# Side-chain swaps in a minibinder against gamma-D-glutamyl-L-diamino acid endopeptidase 1

The target was gamma-D-glutamyl-L-diamino acid endopeptidase 1 from Pelotomaculum.

Target sequence, possibly a single domain: MLQTNPCPPGSSTYTVMAGDSLYLISEKLNVPFTLLYAANRGVDPSNLQIGQVLCIPPNPCTGNTYPLVIEEGFTLSQIGIWYGLTVEEIIAANPGVDPDNLQVGQILCLPVKKR

Starting binder sequence: SDRERLEELKREVEQIQKDIEKAGDDLEELDKLMQRIHVLKNKMMEFSAKLKDKELKKELDKLFERHKEVSEKLKKARKKAKEGSGDDEDEEEQ

A model of the two together, with the target as the first chain:
Amino acid sequence: MLQTNPCPPGSSTYTVMAGDSLYLISEKLNVPFTLLYAANRGVDPSNLQIGQVLCIPPNPCTGNTYPLVIEEGFTLSQIGIWYGLTVEEIIAANPGVDPDNLQVGQILCLPVKKR
Amino acid sequence: SDRERLEELKREVEQIQKDIEKAGDDLEELDKLMQRIHVLKNKMMEFSAKLKDKELKKELDKLFERHKEVSEKLKKARKKAKEGSGDDEDEEEQ
Repeated sequence: MLQTNPCPPGSSTYTVMAGDSLYLISEKLNVPFTLLYAANRGVDPSNLQIGQVLCIPPNPCTGNTYPLVIEEGFTLSQIGIWYGLTVEEIIAANPGVDPDNLQVGQILCLPVKKR
Repeated sequence: SDRERLEELKREVEQIQKDIEKAGDDLEELDKLMQRIHVLKNKMMEFSAKLKDKELKKELDKLFERHKEVSEKLKKARKKAKEGSGDDEDEEEQ
């Protein structure tokens, strides 16, 4: 039996309308795509259905940063490559992070590079 | 296979590049491409996290750079299209 998981704490909901995509919803609601994507992992982004209910999670990151939700196998070194950041830059933006013990579901706030 | 998956991702990045040029200033098409490029980065990250082959990882790292280039081009095209297609401004011209 499949059950839908509850939304992340602090989430609101959004009902998919004609013409929507996850990207357009992220723009419309001003929610970073990475959070929206992670909060709705069972959803196929290429096949949204009108009337489908999505979780709209809060953004814990502030300032000139944007969130990344940690998944299995992610490391700071790899994240640095993916986003053009050094590991030191990532650590500086996330006080208290344990670089050797990232947890699935943990949110890192990645600095936005000038350019 | 991992090689086949990597080649598929490479083709998808290049197809998005081609589709940006084909879209021109068609905002609806550019928005579809924004969706595709964001989903693609997530697929690449998931693949990267599981990939063991060092040679393929190096190729995938280069693909992240290419994806960034294409993404920046797409963002510019979309921004320009939003400015130039302002004919759907709220208007009472009708």

All structures and outcomes described here were predicted by computation, and none was measured in an experiment.

## The patch around target Trp82

The F64I swap replaced a phenylalanine in binder helix 3 that rested against target Trp82. Placed in the starting design, it seemed unfavorable to predicted binding. Ile64 only grazed the tryptophan, suggesting that a short, branched side chain could not cover the indole as the ring had.

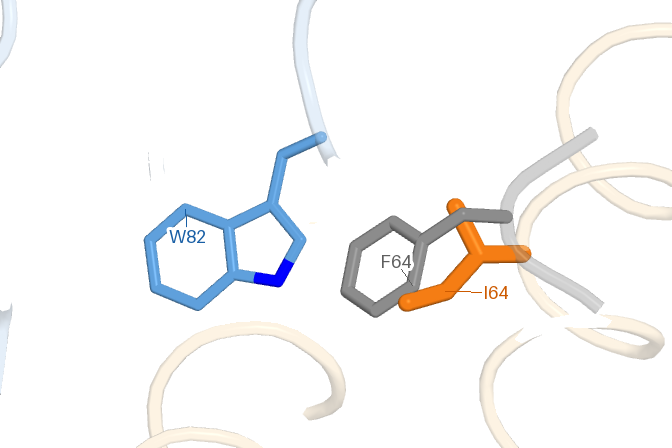
F64I beside target Trp82, with the old side chain in gray, the new one in orange and the target in blue. Each close-up shows one of several predicted models, with close polar atoms joined by dashes; the discussion ignores those that don't recur across predictions.

M45Q altered a helix 2 methionine that touched target Leu68, Trp82 and Tyr83. With this swap, the complex was expected to be about as stable as before, and the starting design remained the current lead. Gln45 still met Trp82 and hydrogen-bonded to Tyr83, perhaps offsetting the lost nonpolar contact.

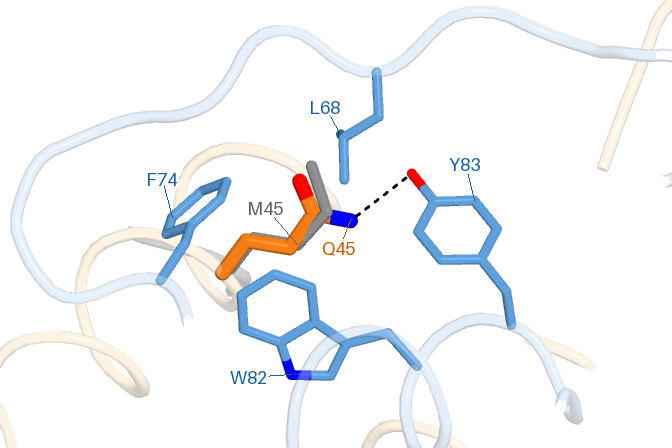
M45Q among target Leu68, Phe74, Trp82 and Tyr83.

M45Y put a ring in place of the same methionine. Once it carried tyrosine, the binder was predicted to hold the target more loosely. Tyr45 kept the methionine's partners, reached target Phe74 and hydrogen-bonded to Tyr83, but binder Ala49 lost touch with target Gly73. The rigid ring may have disturbed the neighboring fit.

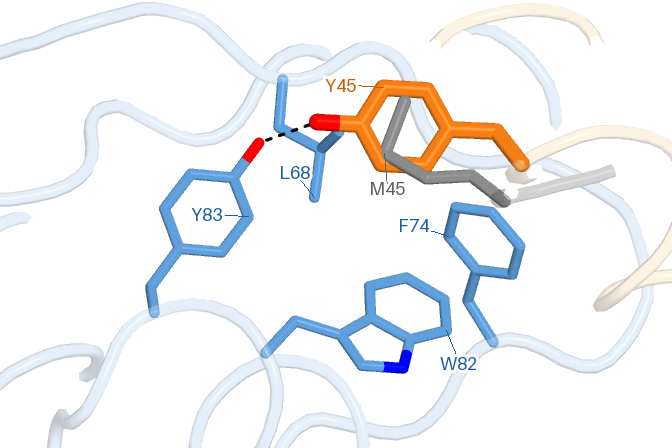
M45Y among target Leu68, Phe74, Trp82 and Tyr83.

M45V shortened the side chain facing that hydrophobic patch. The computed verdict was an impaired binder. Val45 reached only target Trp82 and the binder shifted on the target, probably because valine could not span the patch.

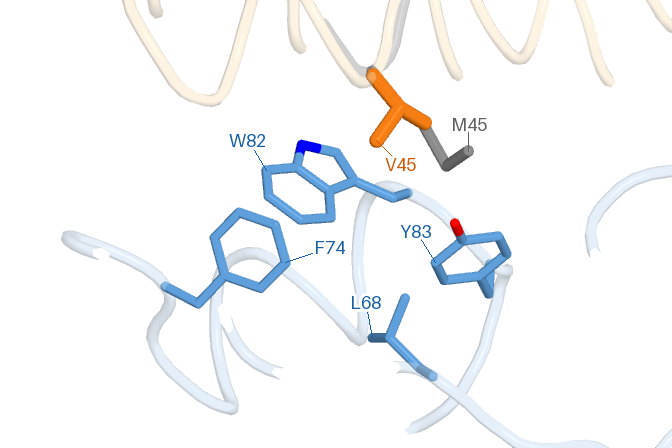
M45V with target Leu68, Phe74, Trp82 and Tyr83.

## The helical face from target Tyr23 to Trp82

Q35V/E46Y changed two helix 2 residues. Gln35 had touched target Ser21 and hydrogen-bonded to the backbone of Leu22, Tyr23 and Pro45, while binder Glu46 lay near the like-charged target Glu71. In the current lead, the pair appeared to harm modelled binding. Val35 made only nonpolar contact with target Tyr23, Phe33 and Pro45, Tyr46 scarcely reached Glu71 and Phe74, and the binder moved. The lost hydrogen bonds were a plausible cause, although neither swap was tested alone.

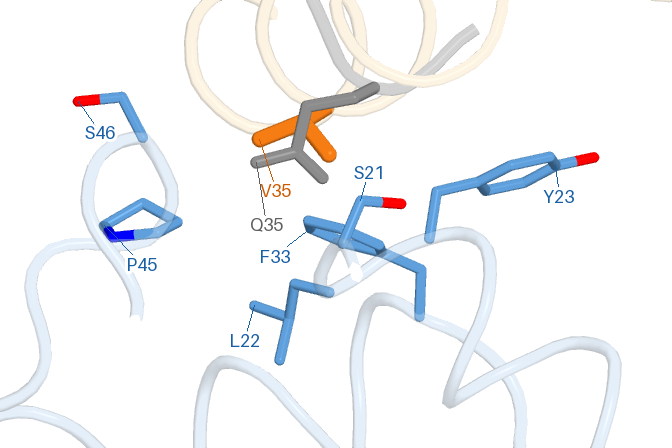
Q35V near target Ser21, Leu22, Tyr23, Phe33 and Pro45.

F64M exchanged the binder ring lying on target Trp82 for a flexible chain. The resulting complex was predicted to be less stable. Met64 still contacted Trp82, but binder Lys41 and Ser48 lost their hydrogen bonds to that residue. Together with the isoleucine mutant, this suggested a preference for an aromatic ring.

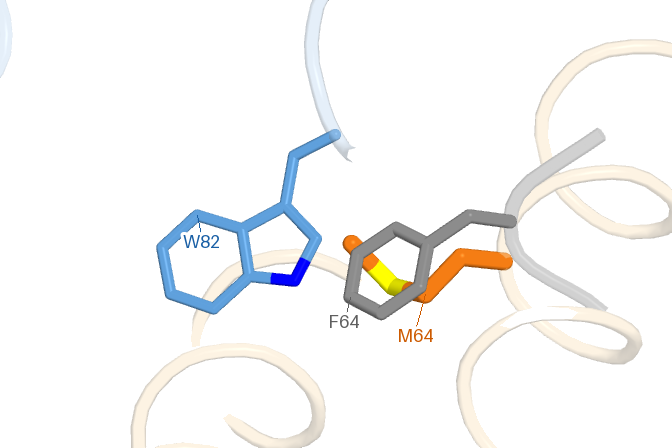
F64M beside target Trp82.

S48D introduced a charge in helix 2, where serine had touched and hydrogen-bonded to target Trp82. With aspartate in place, the binder was expected to bind far more loosely. Asp48 hydrogen-bonded to both target Gln78 and Trp82, so the contacts alone did not explain the loss. Stripping water from a carboxylate beside the indole may have been costly.

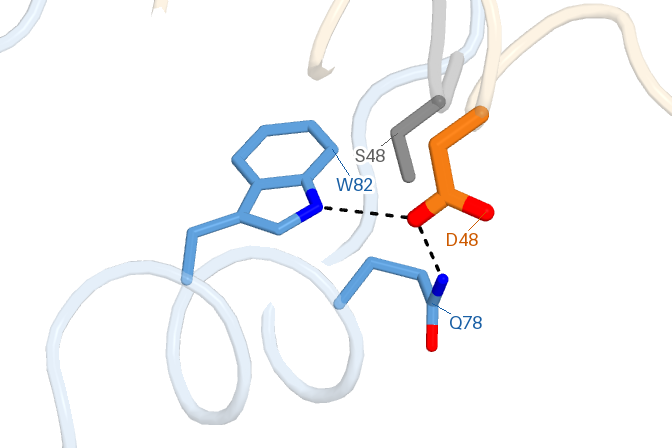
S48D with target Gln78 and Trp82.

A49L enlarged a helix 2 alanine that sat against target Gly73 and Phe74. The predicted verdict was a severely impaired binder. Leu49 met Phe74 and Trp82 but no longer Gly73, which suggested too little room for it where the helix approached this target loop.

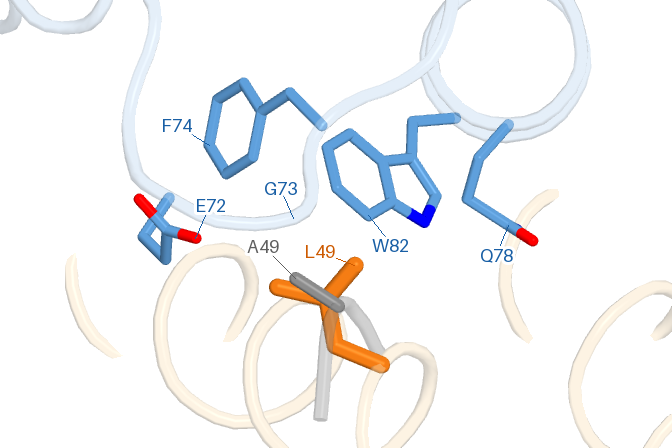
A49L near target Gly73, Phe74 and Trp82.

Q35N removed one methylene from the binder glutamine that bonded to the backbone of target Leu22, Tyr23 and Pro45. The swap seemed favorable to predicted binding, and this mutant became the current lead. Asn35 kept those bonds and lay against Tyr23 as well as Ser21, while binder Glu46 gained a hydrogen bond to target Tyr37. The shorter amide probably made the same bonds with a closer fit and less flexibility to lose.

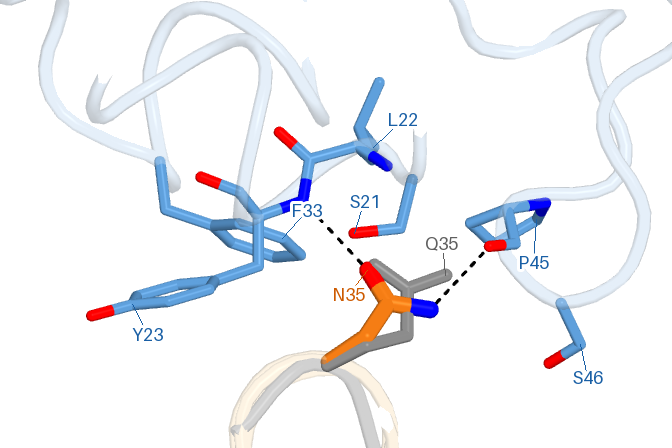
Q35N near target Ser21, Leu22, Tyr23 and Pro45.

## The binder's tail and the middle of helix 2

E93P changed a residue in the binder's tail that had no lasting contact with the target. With proline there, the complex was computed to be about as stable as before, and the swap was not kept. Pro93 was likewise unengaged, which probably explained the indifference.

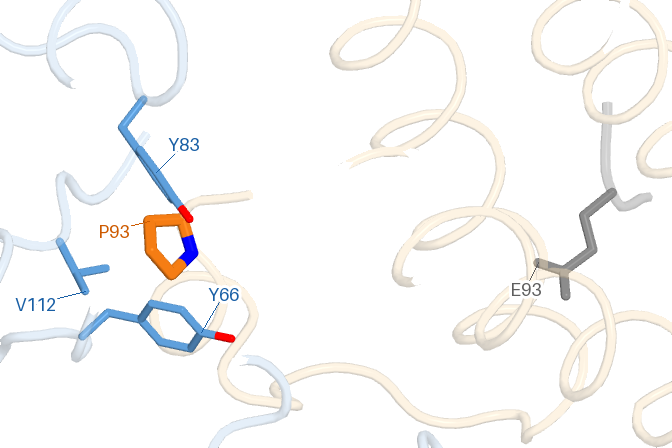
E93P, with the old binder overlaid on the new pose and target Tyr66, Tyr83 and Val112 drawn.

M45I/D90S replaced the binder methionine touching target Leu68, Trp82 and Tyr83, along with a tail aspartate that had no regular partner. Once both were introduced, modelled binding was looser. Ile45 traded Leu68 for Phe74, and Ser90 stayed free. Although not isolated here, branching near the backbone at position 45 was the likelier cause, as valine had also fared poorly.

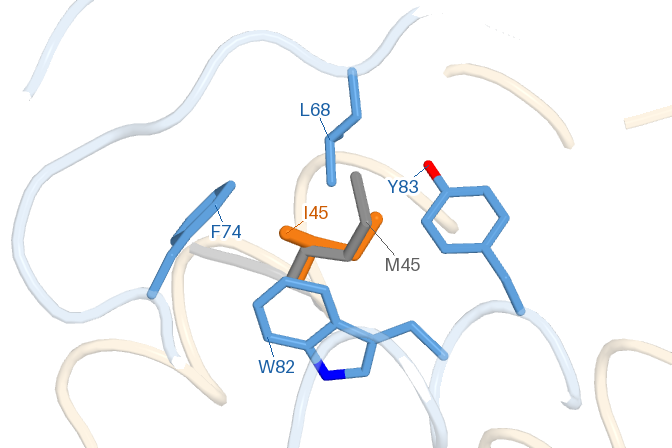
M45I among target Leu68, Phe74, Trp82 and Tyr83.

N42M/D61N altered a helix 2 asparagine against target Tyr37 and a helix 3 aspartate against target Ile81. The computed verdict was an improved binder, and both swaps joined Q35N in the current lead. Met42 spread across target Phe33, Thr34 and Tyr37, Asn61 stayed on Ile81, and binder Met45 exchanged target Leu68 for Phe74. Broader hydrophobic coverage may have helped, but its effect could not be separated from removing the charge at position 61.

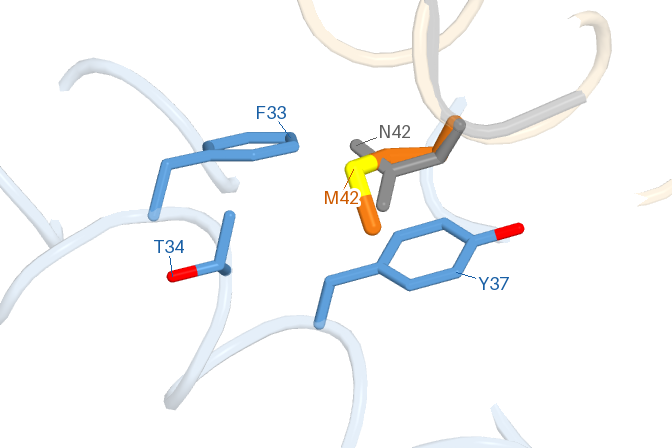
N42M with target Phe33, Thr34 and Tyr37.

## Polar contacts and the surface around target Tyr37

D31S/S48A changed binder Asp31, which touched target Leu24, and binder Ser48, whose hydroxyl bonded to target Trp82. In the current lead, the pair seemed inconsequential for predicted binding and was not retained. Ser31 still met Leu24, and Ala48 kept the Trp82 contact and a backbone hydrogen bond to target Gln78. The hydroxyl therefore appeared dispensable.

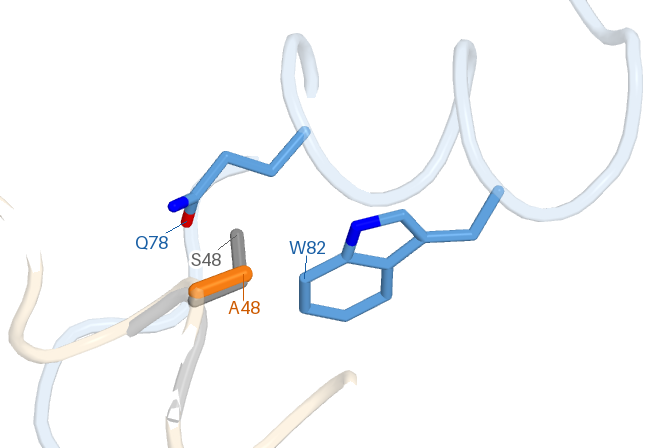
S48A with target Gln78 and Trp82.

K43L/E46Q replaced a helix 2 lysine that brushed target Tyr37 and a glutamate that bonded to Tyr37, formed a salt bridge with target Arg41 and lay near Glu71. With both swaps, the complex was expected to remain about as stable, leaving the current lead unchanged. Leu43 stayed marginal, while Gln46 hydrogen-bonded to Glu71. Relief of charge repulsion may have balanced the glutamate's lost bonds.

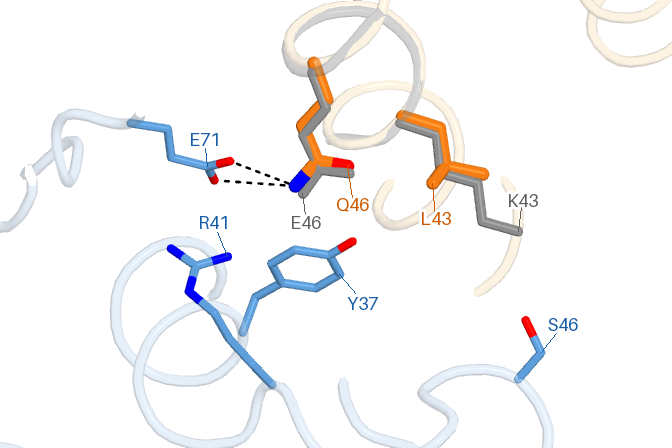
K43L/E46Q near target Tyr37, Arg41 and Glu71.

M42Y replaced the binder methionine covering target Phe33, Thr34 and Tyr37. Once it carried the ring, the binder was predicted to bind more loosely. Tyr42 touched the same residues, but binder Met45 lost target Phe74, and binder Glu46 lost its bond to Tyr37. The bulkier side chain possibly hindered its neighbors.

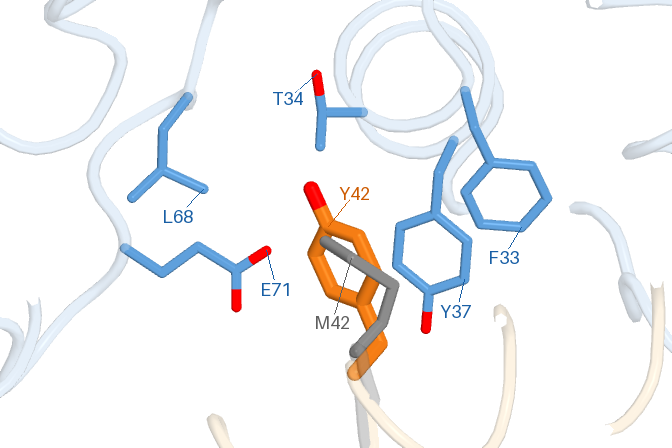
M42Y with target Phe33, Thr34 and Tyr37.

K82D reversed the charge of a helix 3 lysine paired with target Glu27. The modelled verdict was a roughly equivalent binder, which was not carried forward. Asp82 found no lasting partner, and binder Arg78 also lost its salt bridge to Glu27. These ion pairs apparently contributed little, perhaps because water competed for them.

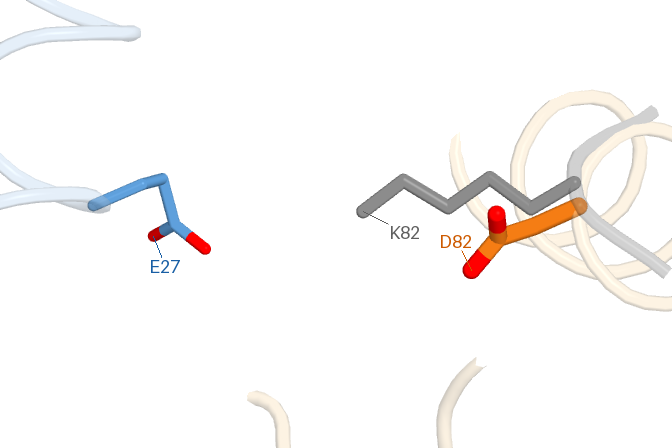
K82D and target Glu27.

S48N placed an amide where the binder serine had bonded to target Trp82 and, through the backbone, to Gln78. The swap seemed to matter little to predicted binding and was not kept. Asn48 lay against Trp82 and hydrogen-bonded to Gln78. Because asparagine resembles aspartate in size, the S48D penalty, seen in the starting design, probably arose from charge.

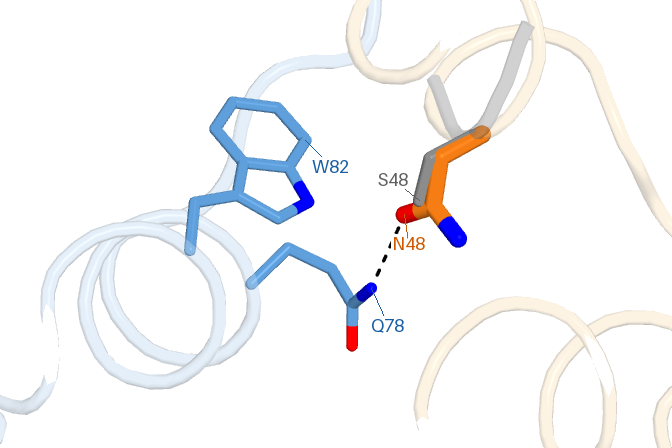
S48N with target Gln78 and Trp82.

## The interface as a whole

The best design carried Q35N/N42M/D61N. It was predicted to be a far better binder than the starting design, and its interface was modelled with confidence.

Final binder sequence: SDRERLEELKREVEQIQKDIEKAGDDLEELDKLMNRIHVLKMKMMEFSAKLKDKELKKELNKLFERHKEVSEKLKKARKKAKEGSGDDEDEEEQ

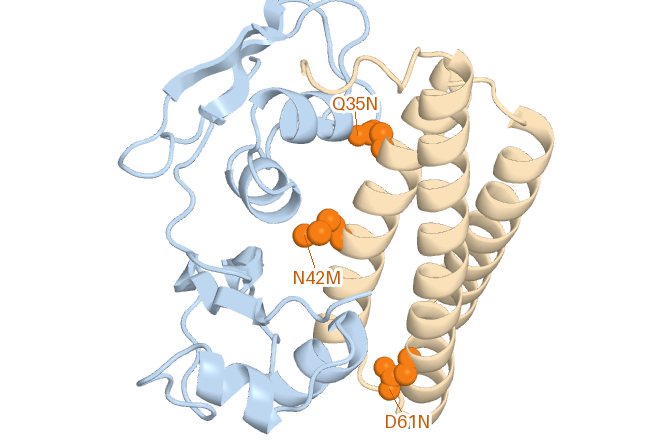
The final complex, with the target in pale blue, the binder in pale orange and side chains that differ from the start as orange spheres.

The predictions favored an interface carried mainly by binder helix 2. At position 35 they preferred an amide, asparagine over glutamine, bonded to the backbone of target Leu22, Tyr23 and Pro45. Flexible, unbranched side chains suited the aromatic patches: methionine at 42, introduced together with Asn61, against target Phe33 and Tyr37, and methionine or glutamine at 45 against target Trp82 and Tyr83. The models also favored a compact, uncharged residue at 48, alanine at 49 beside target Gly73, and phenylalanine at 64 on Trp82.

The predictions argued most strongly against aspartate at binder position 48 and leucine at 49. They also disfavored tyrosine at 42 or 45, β-branched residues at 45, and aliphatic replacements for Phe64. Swaps at binder positions 31, 43, 82 and 93 appeared to be tolerated. Throughout, a side chain's shape and charge seemed a better guide than the contacts it added.